# Side-chain swaps in a nanobody against phage lambda protein D

The target was bacteriophage lambda head decoration protein D.

Target sequence: MPVLYETRRAGDFVLSEANGNLSRESIVIDSGVHLPGTVLGKVTATGKFVALAPAATDGSQTAAAVLRARADATDGDVNAVGYVRLAEVRADLLVWPAGIADEDKTEALQALAGAFLVAR

Starting nanobody, numbered sequentially along the chain: QVQLQESGGGLVQPGGSLRLSCAASGDGFTIIGMGWYRQAPGHQRELVAVKPSSDSAIYTESVKGRFTISRDNARKMVYLQMNSLKPEDTAVYYCNALVLVREGSSSSYDFYWGQGTQVTVSS

In silico complex, binder last:
């Protein structure tokens, strides 16, 4: 079944970003397989990123980055690039945890907007 | 509607200083952050400095240590103190604001721009 081979490319959600490296950071992904556009939270104790987890209390409940390229951390941490500030992104290309409530999406988008990362 | 008005640009010798000001006016919005961008002829507009309401100021590398952004939230003002100016700083400087605009039961985040103020650093 060849249906799912080219749905997402690195940075396909980016409408604009600031000059130089102001919008992007090197990040470490702690677990899971993630598509470009995945909204990430940062675990405070480790400084590592995971999929946004609205019910968590470890820091990952607060949106902190949007993943640039597919990352596979199934067998251990991987280095990746995240948009953390000063960017405009397509709202329809962001990837959310399954079943996320609308209120949690709104809160996540507010957190990103506080760093001038705005979904359109 | 949100309106932004810059002032304080001008001609200054290398090594000199200028202070840019920008006032936000209008109703029905909450300022998320304000900042300054600049554009020289033939170049893309670039970030100089931004001050989000809830976070530290961000500066482009070429101005760190020389420029300082500050805000007066009560007066809806943002300032850019520019010291040790160089010819490379010559540009039109634009005030920028990210605002939360509420319309009925919905809201949106919008960027607003001023008209720009010219800064020229020349002997």
């Amino acid at each position: 079944m060849p249906v799912l081979y080219e749905t997402r490319r690195a940075g396909d959600f980016v409408l604009s970003e600031a000059n130089g490296n102001l919008s992007r950071e090197s990040i470490v992904i702690d677990s899971g397989v993630h598509l470009p556009g995945t909204v990430l939270g940062k675990v405070t104790a480790t400084g590592k990123f995971v999929a946004l987890a609205p019910a968590a209390t470890d820091g990952s409940q607060t949106a902190a980055a949007v993943l640039r390229a597919r990352a596979d951390a199934t067998d251990g941490d991987v280095n990746a690039v995240g948009y953390v500030r000063l960017a405009e992104v397509r709202a329809d290309l962001l990837v959310w945890p399954a079943g996320i409530a609308d209120e949690d999406k709104t809160e996540a988008l507010q957190a990103l907007a506080g760093a001038f990362l705005v979904a359109r | 509607q949100v309106q932004l008005q810059e002032s304080g640009g001008g001609l200054v010798q290398p090594g000199g200083s200028l202070r840019l000001s920008c006032a936000a006016s209008g109703d029905g919005f909450t300022i998320i952050g304000m900042g300054w961008y600049r554009q020289a002829p033939g170049h893309q507009r670039e970030l100089v400095a931004v001050k989000p309401s809830s976070d530290s100021a961000i500066y482009t590398e070429s101005v760190k240590g020389r420029f300082t952004i500050s805000r007066d939230n009560a007066r809806k003002m943002v300032y850019l103190q520019m010291n040790s100016l160089k010819p490379e700083d010559t540009a039109v400087y634009y005030c920028n604001a990210l605002v939360l605009v509420r319309e009925g039961s919905s809201s949106s985040y919008d960027f607003y721009w001023g008209q720009g103020t010219q800064v020229t650093v020349s002997s």

All structures and effects on binding described here were computed predictions, not measurements.

## S56F

The first swap put phenylalanine in place of the nanobody's Ser56, a CDR2 residue with no lasting contact with the target. The variant came out behind the starting design in the prediction. Phe56 found no partner either, and two framework contacts disappeared: Glu46 with target Asn19, and Leu47 with target Leu22. The ring probably added exposed hydrophobic surface for no return.

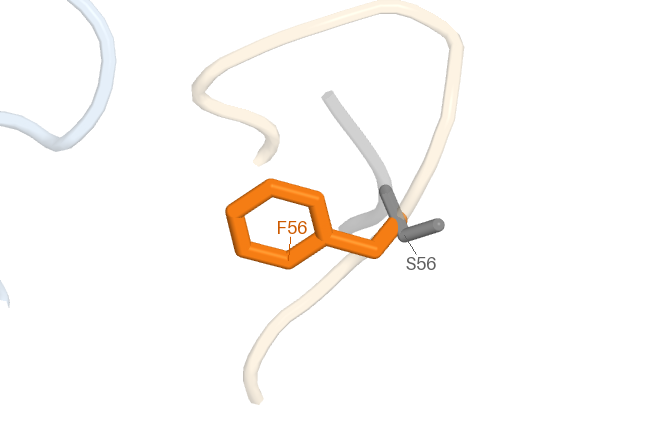
The S56F swap, with the old side chain gray and the new one orange; target residues, blue in close-ups, are too distant to appear here. Throughout, dashed lines are the polar contacts of just the one model drawn; the text goes by what most predictions agree on, which may be fewer bonds.

## L98F

Leu98 in CDR3, which lay against target Phe116 and Val118, was enlarged to phenylalanine. Computed binding went down relative to the starting design. Phe98 kept both partners and the nanobody's Ile32 reached target Phe116, but its Phe111 lost touch with target Glu88 and Val118. The bulkier side chain may have crowded its CDR3 neighbour.

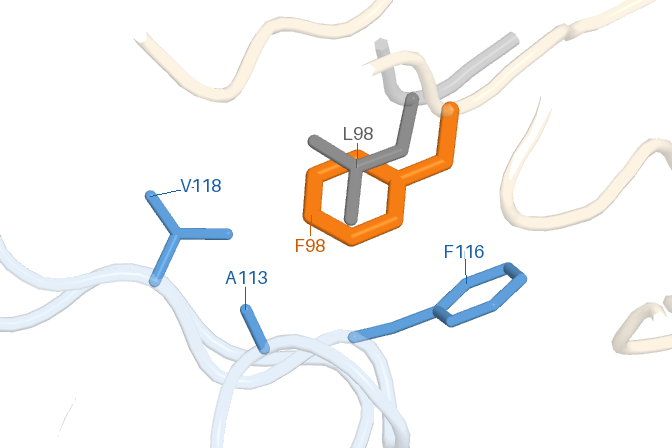
L98F beside target Ala113, Phe116 and Val118.

## Y59L+L98N

This variant changed CDR2 Tyr59, which only grazed target Leu22, and Leu98, which rested on target Phe116 and Val118. Predicted affinity decreased sharply from that of the starting design, and no reliable bound arrangement emerged. A polar amide would be a poor match for those two hydrophobic target residues, although the loss of the tyrosine could also have contributed.

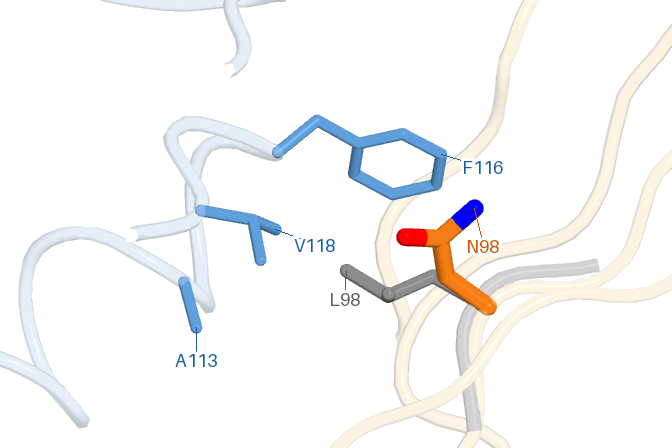
L98N, overlaid on the earlier design's pose, with target Ala113, Phe116 and Val118.

## P52S+Y109D

Serine replaced CDR2 Pro52, which contacted target Phe116. Aspartate replaced CDR3 Tyr109, which lay along target Gln110, Ala113 and Val118 and made a backbone hydrogen bond to target Arg120. The pair came out far behind the starting design in the prediction. The nanobody could not be placed with confidence. Trading an aromatic ring for a short, charged group on a largely nonpolar patch was a plausible cause, but the two swaps were not separated.

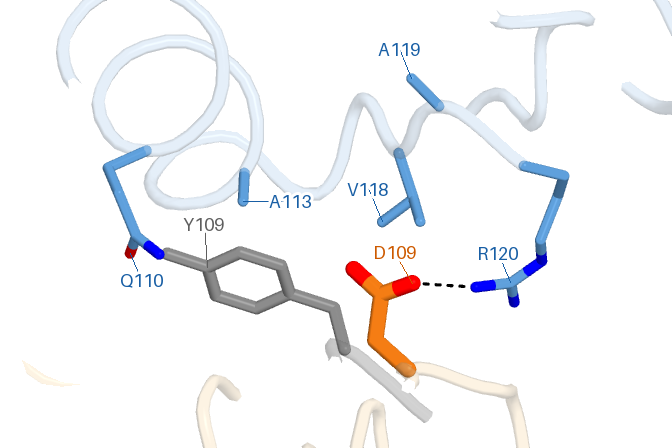
Y109D among target Gln110, Ala113, Val118 and Arg120.

## P52G+S56F

Two CDR2 residues changed together: Pro52, which sat against target Phe116, and Ser56, which had no regular partner. The combination was predicted to strengthen binding and became the running best.

Gly52 only brushed target Gly114 and Phe116, but Phe56 now settled against target Arg85, Ala115 and Phe116. The nanobody's Ser53 formed a backbone-to-backbone hydrogen bond with target Gly114, and CDR1 Ile32 met target Ala113. In exchange, framework Glu46 and Leu47 let go of target Asn19, and Leu47 also left target Leu22. Since S56F alone had fallen behind, replacing the rigid proline with glycine probably let the loop reshape and bring the ring to the surface. P52G was not tried alone.

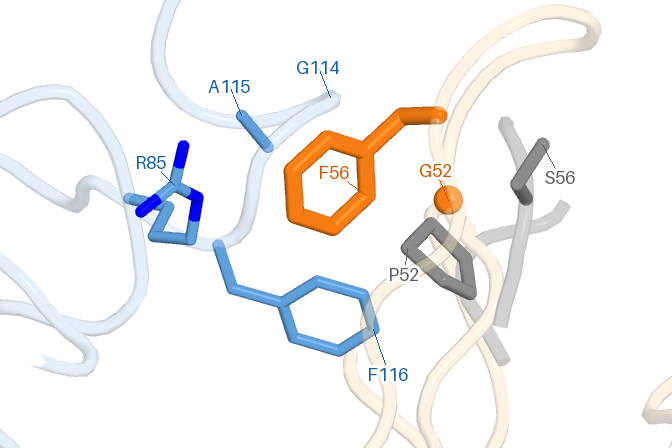
P52G+S56F with target Arg85, Gly114, Ala115 and Phe116.

## Y109W

In the running best, Tyr109 touched target Ala113 and Val118 and held its backbone hydrogen bond to target Arg120. With tryptophan in its place, computed binding went down steeply. Trp109 preserved those contacts and added target Gln110, while the nanobody's Phe56 came away from target Phe116. The larger ring may have shifted the nanobody enough to spoil the CDR2 fit.

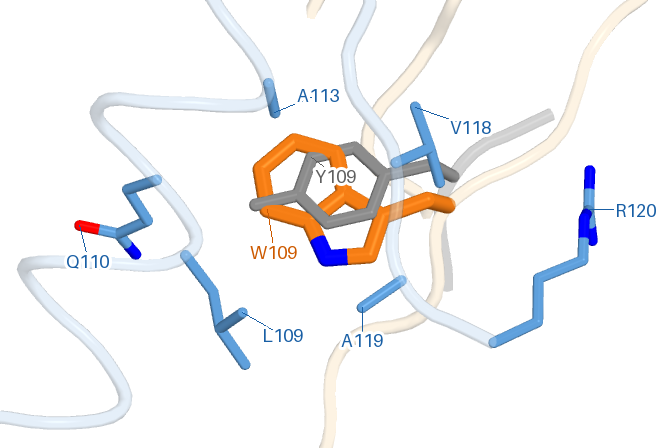
Y109W near target Gln110, Ala113, Val118 and Arg120.

## Y109M

The same tyrosine, lying over target Ala113 and Val118, was swapped for methionine. This variant came out behind the running best in the prediction. Met109 had the same partners, including the backbone bond to target Arg120, so the contacts alone did not explain the drop. A flexible chain may cover this patch less well than a flat ring.

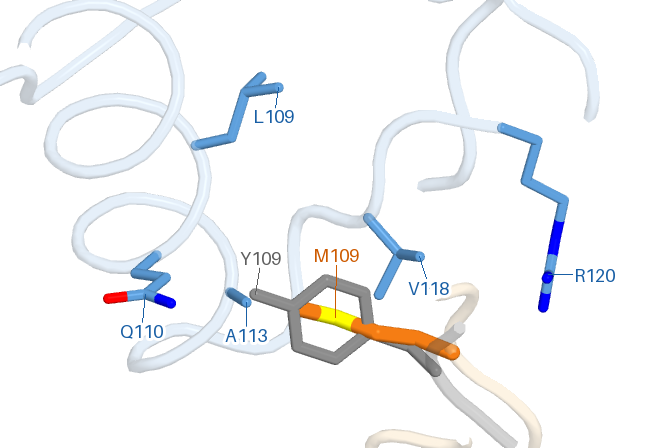
Y109M near target Gln110, Ala113, Val118 and Arg120.

## F56W+I58Y

Both swaps enlarged CDR2 side chains: Phe56, which leaned on target Arg85, Ala115 and Phe116, and Ile58, which touched target Arg85. Together they were predicted to weaken binding greatly. Trp56 retained the old partners, and Tyr58 spread across target Leu22, Arg85 and Leu86. Target Leu86 also gained contact with the nanobody's Val50 while losing its Leu47. The extra bulk may have unsettled the packing, though neither swap could be singled out.

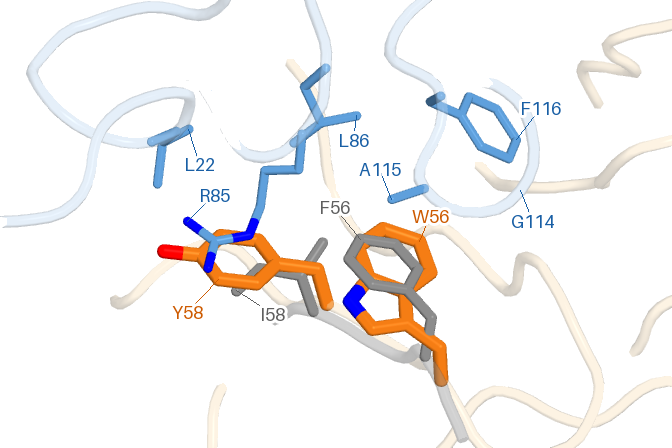
F56W+I58Y with target Leu22, Arg85, Leu86, Ala115 and Phe116.

## S53A

Alanine replaced CDR2 Ser53, whose main chain was hydrogen-bonded to that of target Gly114. Predicted affinity was essentially unchanged, and the swap was not kept. Ala53 maintained the bond and also nestled against target Gly114. The hydroxyl appeared dispensable, as expected for a bond between backbones.

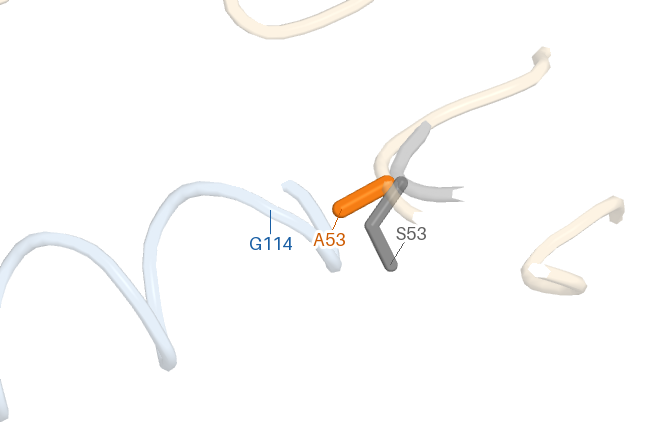
S53A next to target Gly114.

## D110E

CDR3 Asp110 was lengthened to glutamate. It had formed a salt bridge with target Arg120 in the starting design but had no persistent contact in the running best. Computed binding went up, and D110E was carried forward with P52G+S56F. Glu110 made no persistent contact either, leaving the gain unexplained. A better electrostatic reach toward target Arg120 was only a possibility.

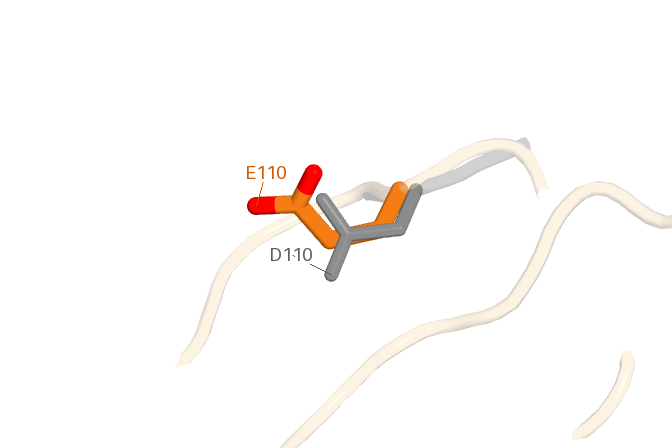
D110E, with no target residue near enough to be drawn.

## F56W+F111D

Tryptophan replaced Phe56, which sat on target Arg85, Ala115 and Phe116, and aspartate replaced CDR3 Phe111, which also contacted target Phe116. The prediction put this variant far behind the new running best. Trp56 held the same partners and the nanobody's Val50 picked up target Leu86, but Asp111 merely skimmed target Arg120. Losing the aromatic contact at position 111 was a likely cost, although the tryptophan may have shared the blame.

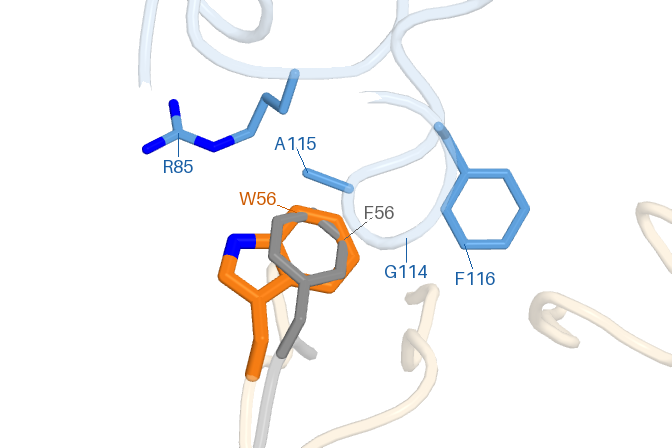
F56W with target Arg85, Gly114, Ala115 and Phe116.

## S53A+S105G

This variant changed Ser53, the backbone partner of target Gly114, along with CDR3 Ser105, which had no stable contact with the target. Computed binding stayed about level, so the running best stood. Ala53 again kept the hydrogen bond and rested on target Gly114, while Gly105 remained unengaged. Neither serine side chain seemed to contribute much.

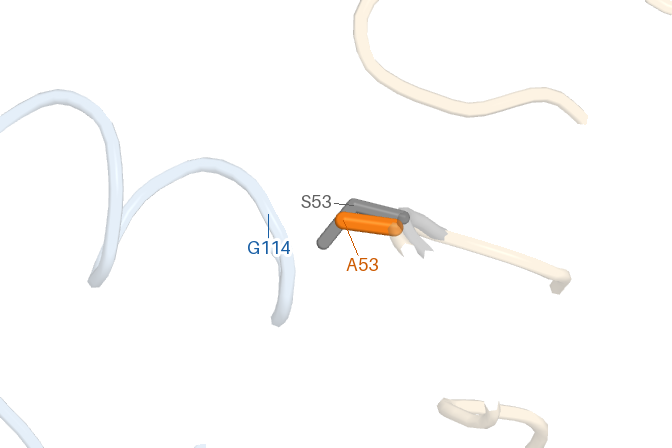
The S53A swap of this pair beside target Gly114.

## V50I+S53H

In CDR2, isoleucine replaced Val50, which touched target Phe116, and histidine replaced Ser53, which bonded to the backbone of target Gly114. Predicted affinity decreased by a wide margin. The modelled complex was too uncertain to assign contacts. Either larger side chain might have obstructed the close approach of CDR2 to the target.

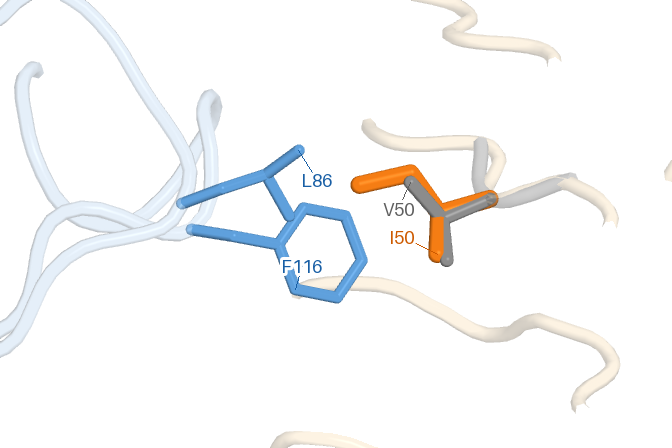
V50I, superimposed on the earlier design's pose, with target Leu86 and Phe116.

## F111H

The nanobody's Phe111, in contact with target Phe116, became histidine. This single swap was predicted to weaken binding severely, and it left no dependable binding geometry. Histidine is also a flat ring but is smaller and more polar, which suggested that this position needed the hydrophobic surface of phenylalanine.

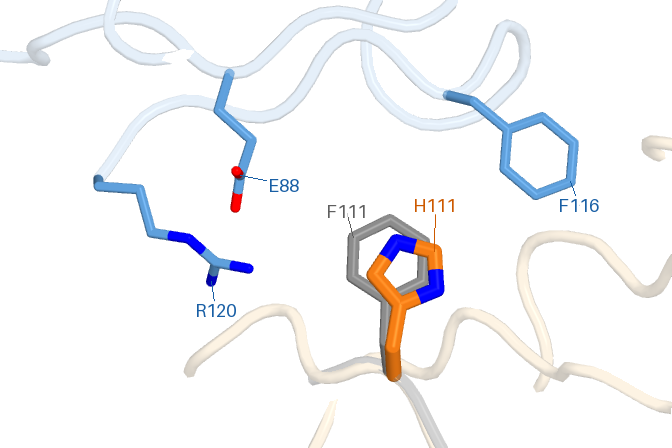
F111H, overlaid on the earlier design's pose, with target Glu88, Phe116 and Arg120.

## G52H+F56W

Gly52, in light contact with target Gly114 and Phe116, became histidine, while Phe56, against target Arg85, Ala115 and Phe116, became tryptophan. Computed binding went far down, and the nanobody's placement became uncertain. A bulky residue at position 52 may have prevented the loop shape that glycine allowed, but its effect could not be separated from the tryptophan's.

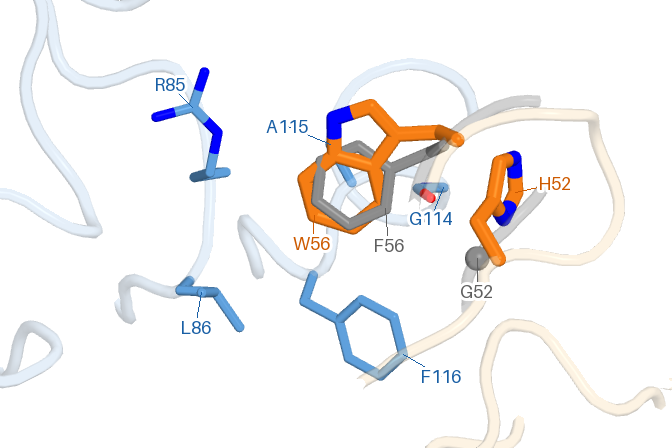
G52H+F56W, placed on the earlier design's pose, with target Arg85, Leu86, Gly114, Ala115 and Phe116.

## S53A+S54G

Two adjacent CDR2 serines were swapped: Ser53, hydrogen-bonded through its backbone to target Gly114, and Ser54, which had no consistent partner. Predicted affinity increased, and both swaps joined the running best. Ala53 kept the bond and lay against target Gly114, while Gly54 made no lasting contact. Because S53A had changed little in earlier variants, the gain probably depended on Gly54, alone or with the alanine. Glycine tolerates backbone angles that other residues disfavor and may have eased the turn.

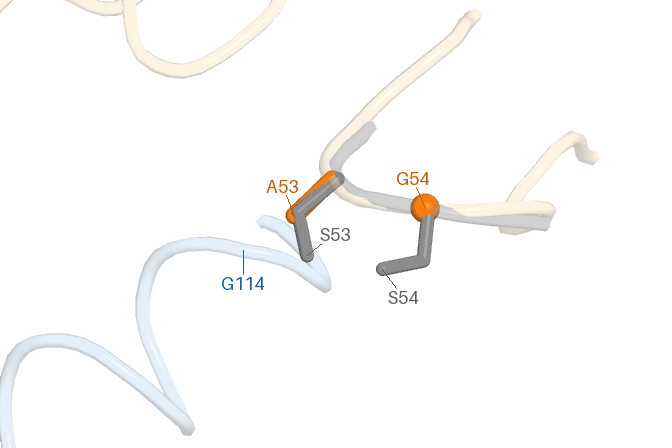
S53A+S54G next to target Gly114.

## V101L+F111H

In CDR3, leucine replaced Val101, which did not regularly touch the target, and histidine replaced Phe111, which by now rested on target Val118. The variant came out far behind the running best in the prediction. Leu101 found no partner, and His111 made only glancing contact with target Phe116. The histidine was the likelier cause, given the large drop with F111H alone.

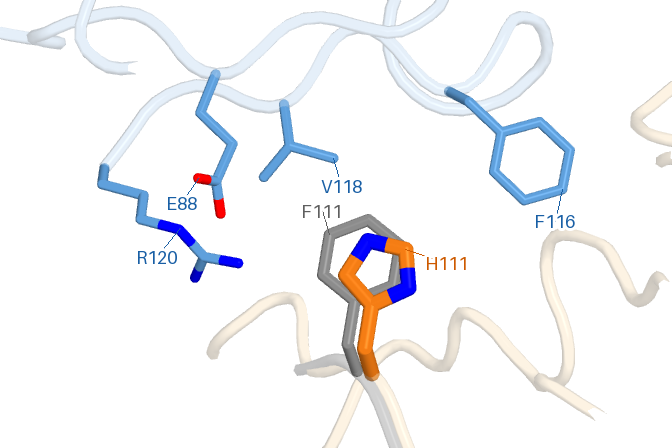
F111H with target Glu88, Phe116, Val118 and Arg120.

## The resulting design and what the predictions favored

The best design overall carried P52G+S53A+S54G+S56F+D110E. It came out far ahead of the starting nanobody in the prediction, with a confidently modelled interface.

Final sequence: QVQLQESGGGLVQPGGSLRLSCAASGDGFTIIGMGWYRQAPGHQRELVAVKGAGDFAIYTESVKGRFTISRDNARKMVYLQMNSLKPEDTAVYYCNALVLVREGSSSSYEFYWGQGTQVTVSS

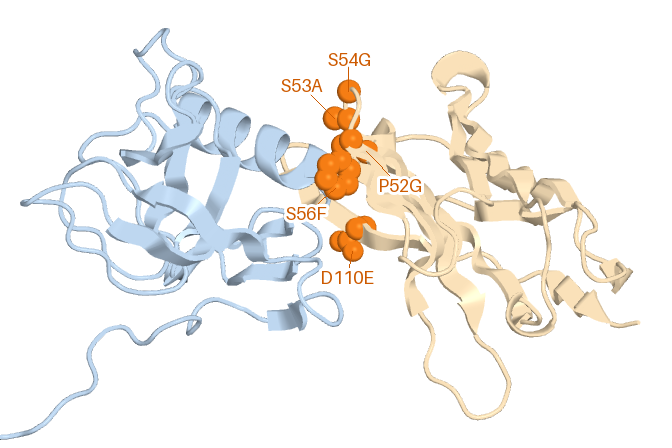
The whole final complex, with the target pale blue, the nanobody pale orange and the side chains that differ from the start as orange spheres.

The predictions favored hydrophobic cover over the target stretch from Ala113 to Val118 and the adjoining Arg85 and Leu86. In CDR3, Leu98 covered target Ala113, Phe116 and Val118, Tyr109 lay on target Ala113 and Val118, and Phe111 met target Val118. In CDR2, Phe56 spanned target Arg85, Ala115 and Phe116, supported by Val50 and Ile58, with the nanobody's Ile32 and Leu47 completing the surface. Backbone hydrogen bonds tied Ala53 to target Gly114 and Tyr109 to target Arg120.

The preferred CDR2 had small residues at positions 52 to 54, and phenylalanine at 56 came out ahead only alongside Gly52. The preferred CDR3 had leucine at 98, tyrosine at 109, phenylalanine at 111 and, for no clear structural reason, glutamate at 110. The predictions argued against charged or more polar replacements at 98, 109 and 111, although only F111H was tested alone. They also disfavored methionine at 109 and extra bulk at positions already in contact: Phe98, Trp109 and every combination containing Trp56 lowered predicted affinity, even where new contacts appeared.